Target, a plastocyanin-like domain-containing protein: MTEKGQHQPIIVRSGERVVLSLHNMSMMAHPMHLHGHVFQVVGLNGRRVAGALRDTVHVSPMSMVDVALDAGEAARWMLHCHHMPHLATGMITEFAVTASA

Starting binder, a nanobody (VHH): QVQLVESGGGLVQAGGSLRLSCAASGFTSSNYIMGWYRQAPGKQRELVAAIDTGGNAMYGDSVKGRFTISRGNAKNTVYLQMNSLSVEDTAVYYCARQLPISIYPEGGEPPGYWGQGTQVTVSS

Residues are numbered sequentially along each chain, not by an antibody scheme. The binder's CDR3 runs alongside target residues Val19 to Met25 like an added strand, with backbone hydrogen bonds from Pro100, Ser102, Tyr104 and Glu106. Between these, binder Ile101 and Ile103 rest on a largely hydrophobic surface. CDR2 and the framework cover target Met25, Met27 and Met62.

All structures and binding effects here are computed, not measured, and may be mistaken. Each variant is built from and compared with the template, the best design so far.

The first variant is Met58Leu in CDR2, where the methionine touches target Ser26, Met27 and Met62. The modelled interaction is essentially unchanged, and the template stays. Leucine reaches only target Met62, so the other contacts appear to contribute little.

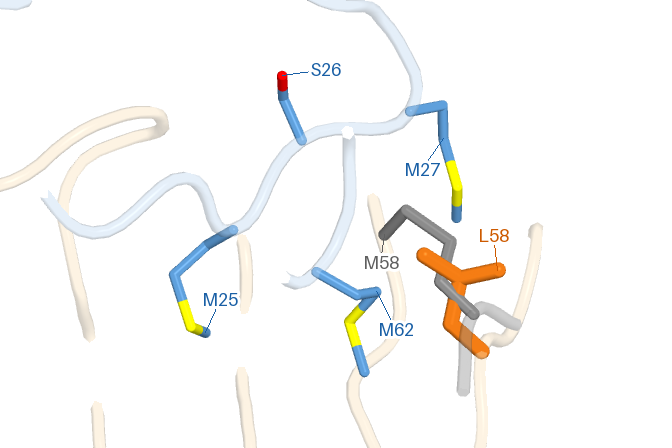
Met58Leu near target Met25, Ser26, Met27 and Met62, with the old side chain gray, the new one orange and the target blue. The close-ups each come from a single predicted structure, whose polar contacts are dashed; the discussion ignores those that don't recur across predictions.

Leu99Pro and Ser102Ile come together in CDR3. Leu99 lies against target Gln6, and Ser102 pairs with the backbone of target His23. The modelled interaction gets stronger, and both mutations enter the template. Ile102 keeps the backbone bond and adds contact with target Met25, while Pro99 only grazes the target. A β-branched hydrophobic residue plausibly suits a strand beside methionine, and proline may stiffen the loop, but their contributions cannot be separated.

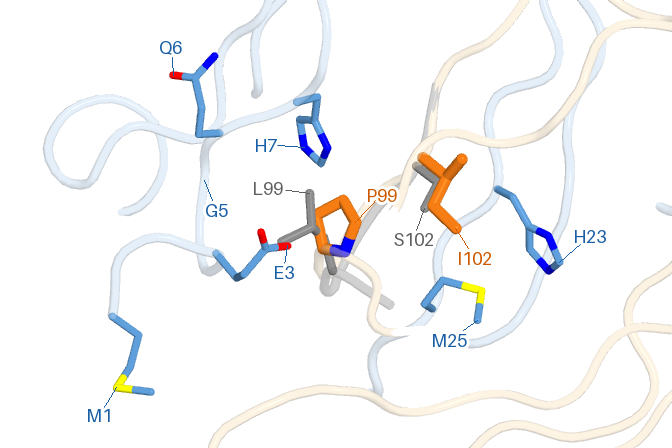
Ser102Ile and Leu99Pro near target Gln6, His7, His23 and Met25.

The next variant combines Asn56Tyr, Pro99Asn and Pro100His. Asn56 touches target Met27, Pro99 makes only glancing contacts, and Pro100 meets target Lys4 and bonds to the Met25 backbone. The predicted effect is negative. Yet Tyr56 adds target Met62, Asn99 hydrogen-bonds to target Gln6 and His7, and His100 to target Glu3. These bonds may not repay the rigidity lost with both prolines.

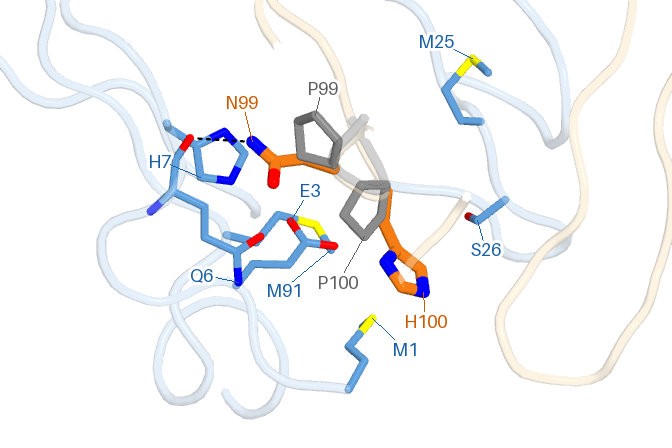
Pro100His and Pro99Asn near target Glu3, Gln6, His7 and Met25.

Ile102Lys replaces the residue that pairs with target His23 and leans on Met25. The modelled interaction gets weaker, so isoleucine stays. Lysine keeps both contacts, but binder Ile103 loses target Leu22 and binder Pro105 loses target Ile10. A flexible, charged side chain may hold this strand in place less well.

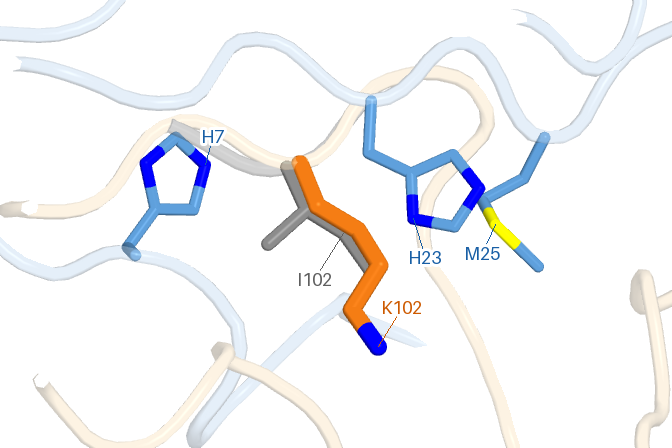
Ile102Lys beside target His7, His23 and Met25.

Pro99Gln, Pro100Leu and Gly112Lys follow. Pro99 skims the target, Pro100 contacts target Lys4 and the Met25 backbone, and Gly112 has no steady partner. The predicted effect is strongly negative. No reliable bound arrangement emerges, leaving no contacts to interpret. Removing both prolines is again a possible cause, as is replacing the glycine.

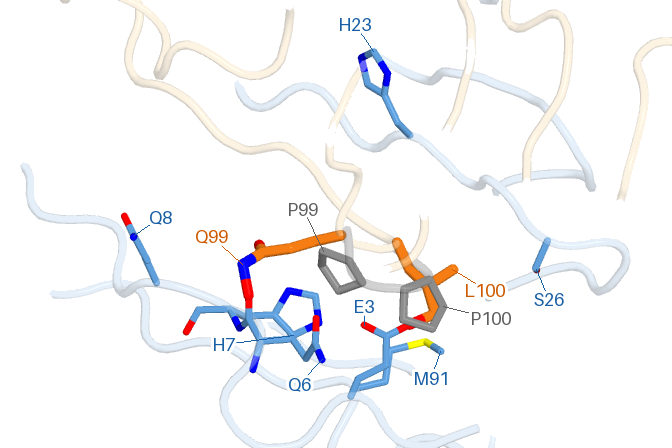
Pro100Leu and Pro99Gln with target Glu3, Gln6, His7 and Ser26.

Another variant joins Asp52Asn and Ala57Thr with Ile102Lys. Asp52 and Ala57 brush target Met27 and Met62 respectively, while Ile102 sits at target His23 and Met25. The modelled interaction weakens, and the template is kept. Asn52 now rests on target Met27 and Met62, Thr57 remains peripheral, and Lys102 keeps the backbone bond. Since the lysine is unfavorable alone, it could account for the result.

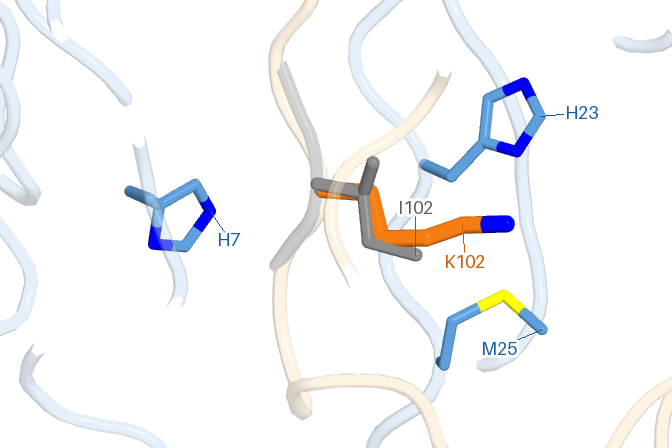
Ile102Lys in this combination, with target His7, His23 and Met25.

Glu106Trp changes a residue in mixed electrostatic surroundings. The glutamate pairs with target Val19 and forms a salt bridge to Arg48, but also lies near the target's negatively charged Asp66. The predicted effect is positive, and Trp106 joins the template. It retains the backbone bond and lies across target Val19 and Asp66, while binder Leu47 gains target Met62 and Met64. Relief of charge repulsion and broader packing may outweigh the lost salt bridge.

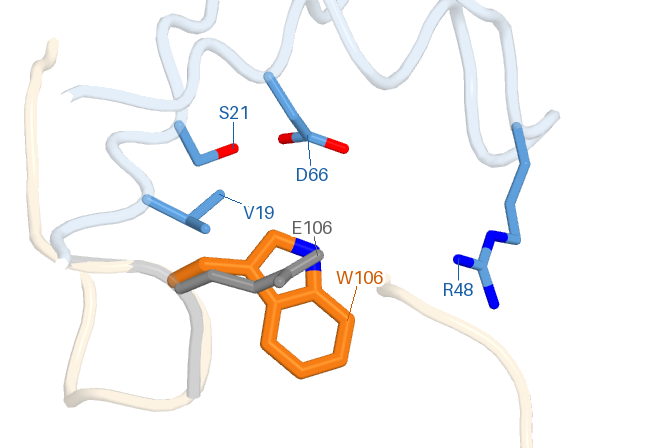
Glu106Trp among target Val19, Ser21, Arg48 and Asp66.

Glu109Asp shortens a CDR3 side chain with no lasting target contact. The predicted effect is neutral, and the mutation is not kept. Aspartate finds no partner either, as expected for a conservative change outside the interface.

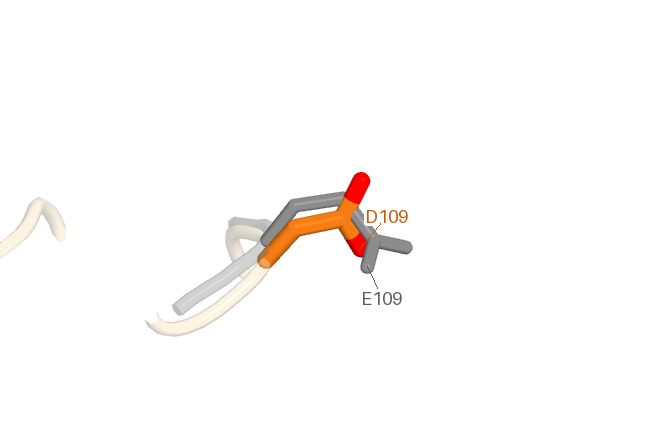
Glu109Asp, with no target residue close enough to draw.

Tyr104Asn is paired with Trp106Tyr. Tyr104 lies over target Ser21 and His23 and hydrogen-bonds to that histidine, while Trp106 covers target Val19 and Asp66. The modelled interaction gets much weaker. Tyr106 preserves the tryptophan's contacts and adds a hydrogen bond to target Asp66, whereas Asn104 keeps only the backbone bond to target Ser21. Binder Tyr37 also loses its bond to target His23. The missing ring at 104 is the likelier cause, though it is not isolated.

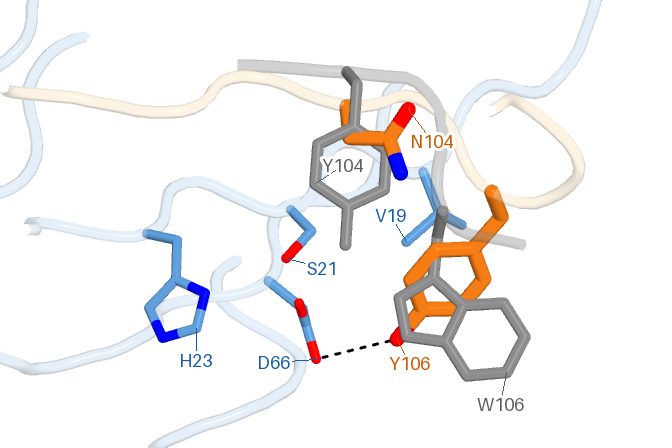
Trp106Tyr and Tyr104Asn along target Val19, Ser21, His23 and Asp66.

Gln98Phe alters a residue at the base of CDR3 that touches target Met25. It has a large negative predicted effect. Phenylalanine still meets that methionine, but binder Tyr37, Leu47 and Ala50 lose contacts with target His23, Met64 and Met25 respectively. The rigid, bulky ring may keep the neighboring face of the nanobody from settling onto the target.

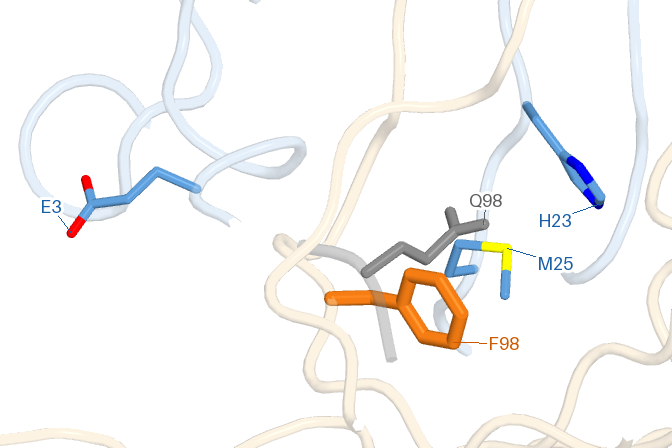
Gln98Phe near target Glu3, His23 and Met25.

Gln98Phe and Tyr104Asn are then combined, replacing the glutamine on target Met25 and the ring over target Ser21 and His23. The modelled interaction is far weaker than the template's. Phe98 keeps its contact and Asn104 only its backbone bond, while the binder shifts and its Leu47 leaves target Met62 and Met64. Shrinking residue 104 evidently does not offset the phenylalanine.

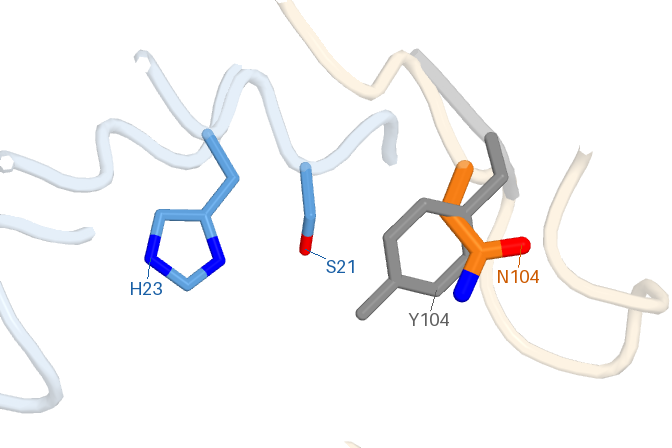
Tyr104Asn beside target Ser21 and His23.

The next mutations are Pro99Ile, Ile102Val and Ile103Asn. Pro99 grazes target Gln6, Ile102 pairs with target His23, and Ile103 nestles among target Ile10, Leu20, Leu22 and Leu79. The modelled interaction weakens sharply. Asn103 retains only target Ile10, and the strand slips register: Val102 now pairs with target Ser21, and binder Pro100 with target His23. A polar amide probably cannot anchor the strand in that hydrophobic pocket, although the other mutations may contribute.

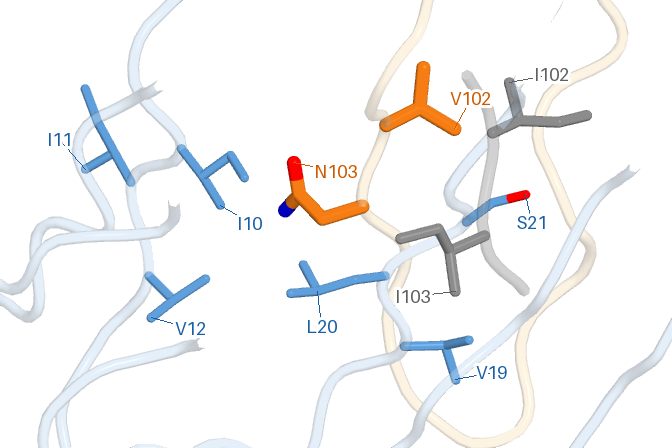
Ile103Asn and Ile102Val near target Ile10, Val19, Leu20 and Ser21, with the old binder laid onto the new pose.

Ile33Arg, Ile103Val and Trp106Glu are made together. Ile33, in CDR1, touches target Met25, Ile103 fills the hydrophobic pocket, and Trp106 covers target Val19 and Asp66. The modelled interaction gets stronger, and all three pass into the template. Arg33 keeps contact with target Met25 and adds a hydrogen bond to its backbone, while Val103 reaches the same pocket residues as isoleucine. The restored Glu106 regains its salt bridge to target Arg48 and its proximity to Asp66. Because tryptophan was favored in isolation, the gain probably comes from position 33, 103 or both.

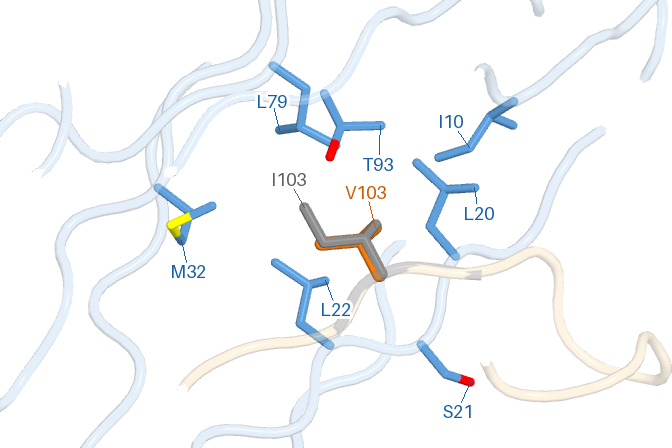
Ile103Val among target Ile10, Leu20, Leu22 and Leu79.

Tyr59Met accompanies Ile101His. Tyr59 is only just in reach of target Met62, whereas Ile101 sits against target Asn24, His30, Met32 and Met91. The predicted effect is negative and large. Met59 stays marginal, and His101 hydrogen-bonds to target His30 but loses Asn24 and Met32. A flat, polar ring likely fits this methionine-lined surface less well than an aliphatic side chain.

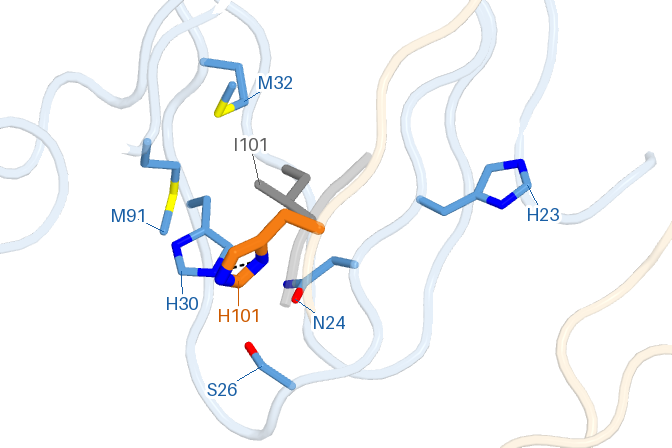
Ile101His near target Asn24, His30, Met32 and Met91.

Val103Leu enlarges the residue held among target Ile10, Leu20, Leu22 and Leu79. The modelled interaction gets weaker, and valine stays. Leucine loses target Leu20, and binder Ile101 loses target Met32, although new contacts form with target Lys4. Hydrophobicity alone seems insufficient, and the pocket may prefer the β-branched shape that valine and isoleucine share.

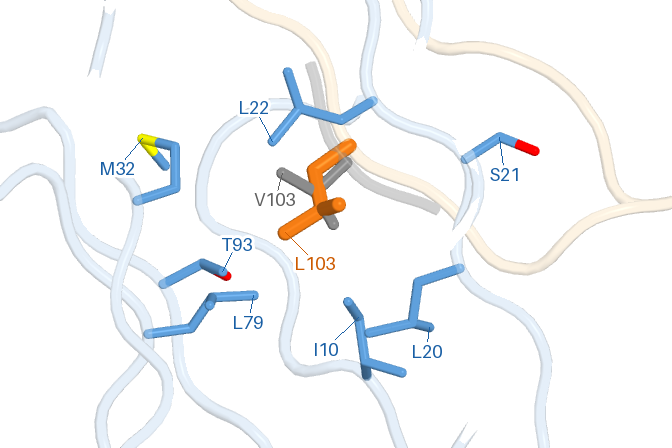
Val103Leu with target Ile10, Leu20, Leu22, Met32 and Leu79.

Arg33Gln comes with Thr53Asp. Arg33 both lies against target Met25 and bonds to its backbone, while Thr53 has no steady contact. Their joint predicted effect is negative. Gln33 keeps the hydrogen bond but not the packing, and Asp53 bonds to target Thr2. Arginine's long aliphatic stem may therefore matter, though the added negative charge could also carry a cost.

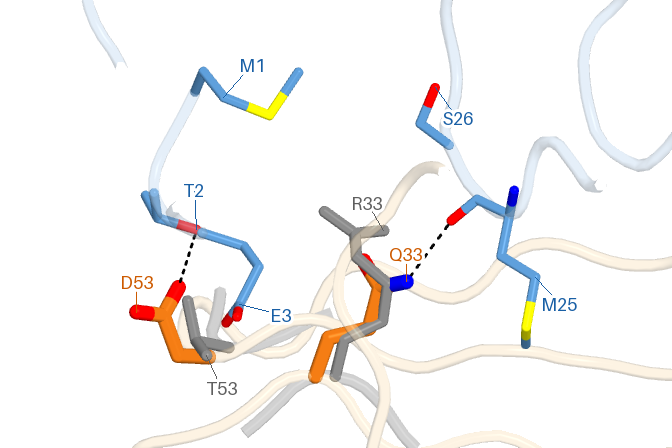
Arg33Gln and Thr53Asp near target Thr2, Glu3, Met25 and Ser26.

Tyr104Trp exchanges the ring that covers target Ser21 and hydrogen-bonds to His23. The modelled interaction holds about level, so tyrosine is retained. Tryptophan keeps the backbone bond and rests on both target residues without the side-chain hydrogen bond. This suggests that aromatic coverage matters more than the hydroxyl.

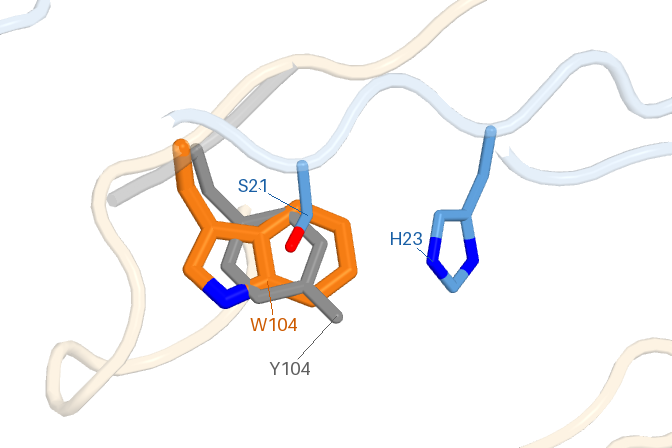
Tyr104Trp beside target Ser21 and His23.

Ile101Leu and Val103Asn change neighbors on one face of the strand. Ile101 contacts target Asn24, His30, Met32 and Met91, and Val103 occupies the leucine-rich pocket. The predicted effect is strongly negative, and the binder can no longer be placed with confidence. No contacts are available to explain this, but it agrees with the earlier variant carrying Asn103. Neither tests the asparagine alone.

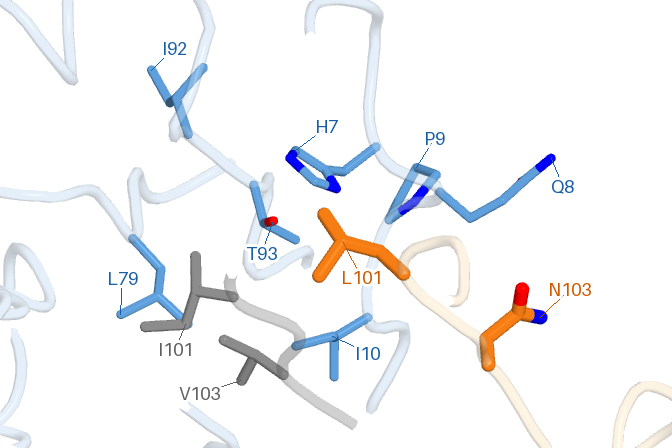
Ile101Leu and Val103Asn near target Ile10, Leu79, Ile92 and Thr93, with the variant laid onto the earlier design's pose.

The best design overall carries Ile33Arg, Leu99Pro, Ser102Ile and Ile103Val, with position 106 back at its original glutamate. Its modelled interaction is much stronger than that of the starting binder, and its interface is predicted with confidence.

Final sequence: QVQLVESGGGLVQAGGSLRLSCAASGFTSSNYRMGWYRQAPGKQRELVAAIDTGGNAMYGDSVKGRFTISRGNAKNTVYLQMNSLSVEDTAVYYCARQPPIIVYPEGGEPPGYWGQGTQVTVSS

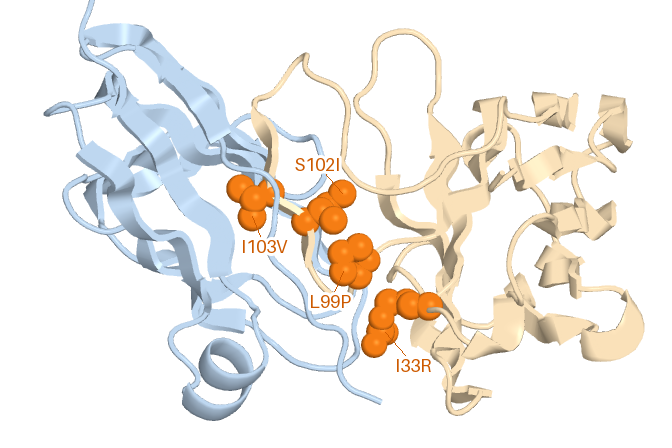
The whole final complex, with the target pale blue, the binder pale orange and side chains that differ from the start as orange spheres.

Against this target, the predictions favor a CDR3 that pairs in register with target Val19 to Met25 through the backbone of binder positions 100, 102, 104 and 106. On one face, they favor isoleucine at 101 against target Met32 and Met91, and valine or isoleucine at 103 in the leucine-rich pocket. On the other, they favor isoleucine at 102 and an aromatic ring at 104 over target Ser21 and His23. Position 106 accepts glutamate, though tryptophan does better in the direct comparison.

The favored designs lead into this strand with prolines at 99 and 100. In the best one, binder Arg33, Tyr37, Leu47, Ala50 and Gln98 surround target Met25. The predictions argue directly against phenylalanine at 98, lysine at 102 and leucine at 103. From combined mutations, they also disfavor polar residues at 101 or 103, a small polar residue at 104, and replacing both prolines. Extra hydrogen bonds do not appear to make up for lost hydrophobic fit or a less rigid strand.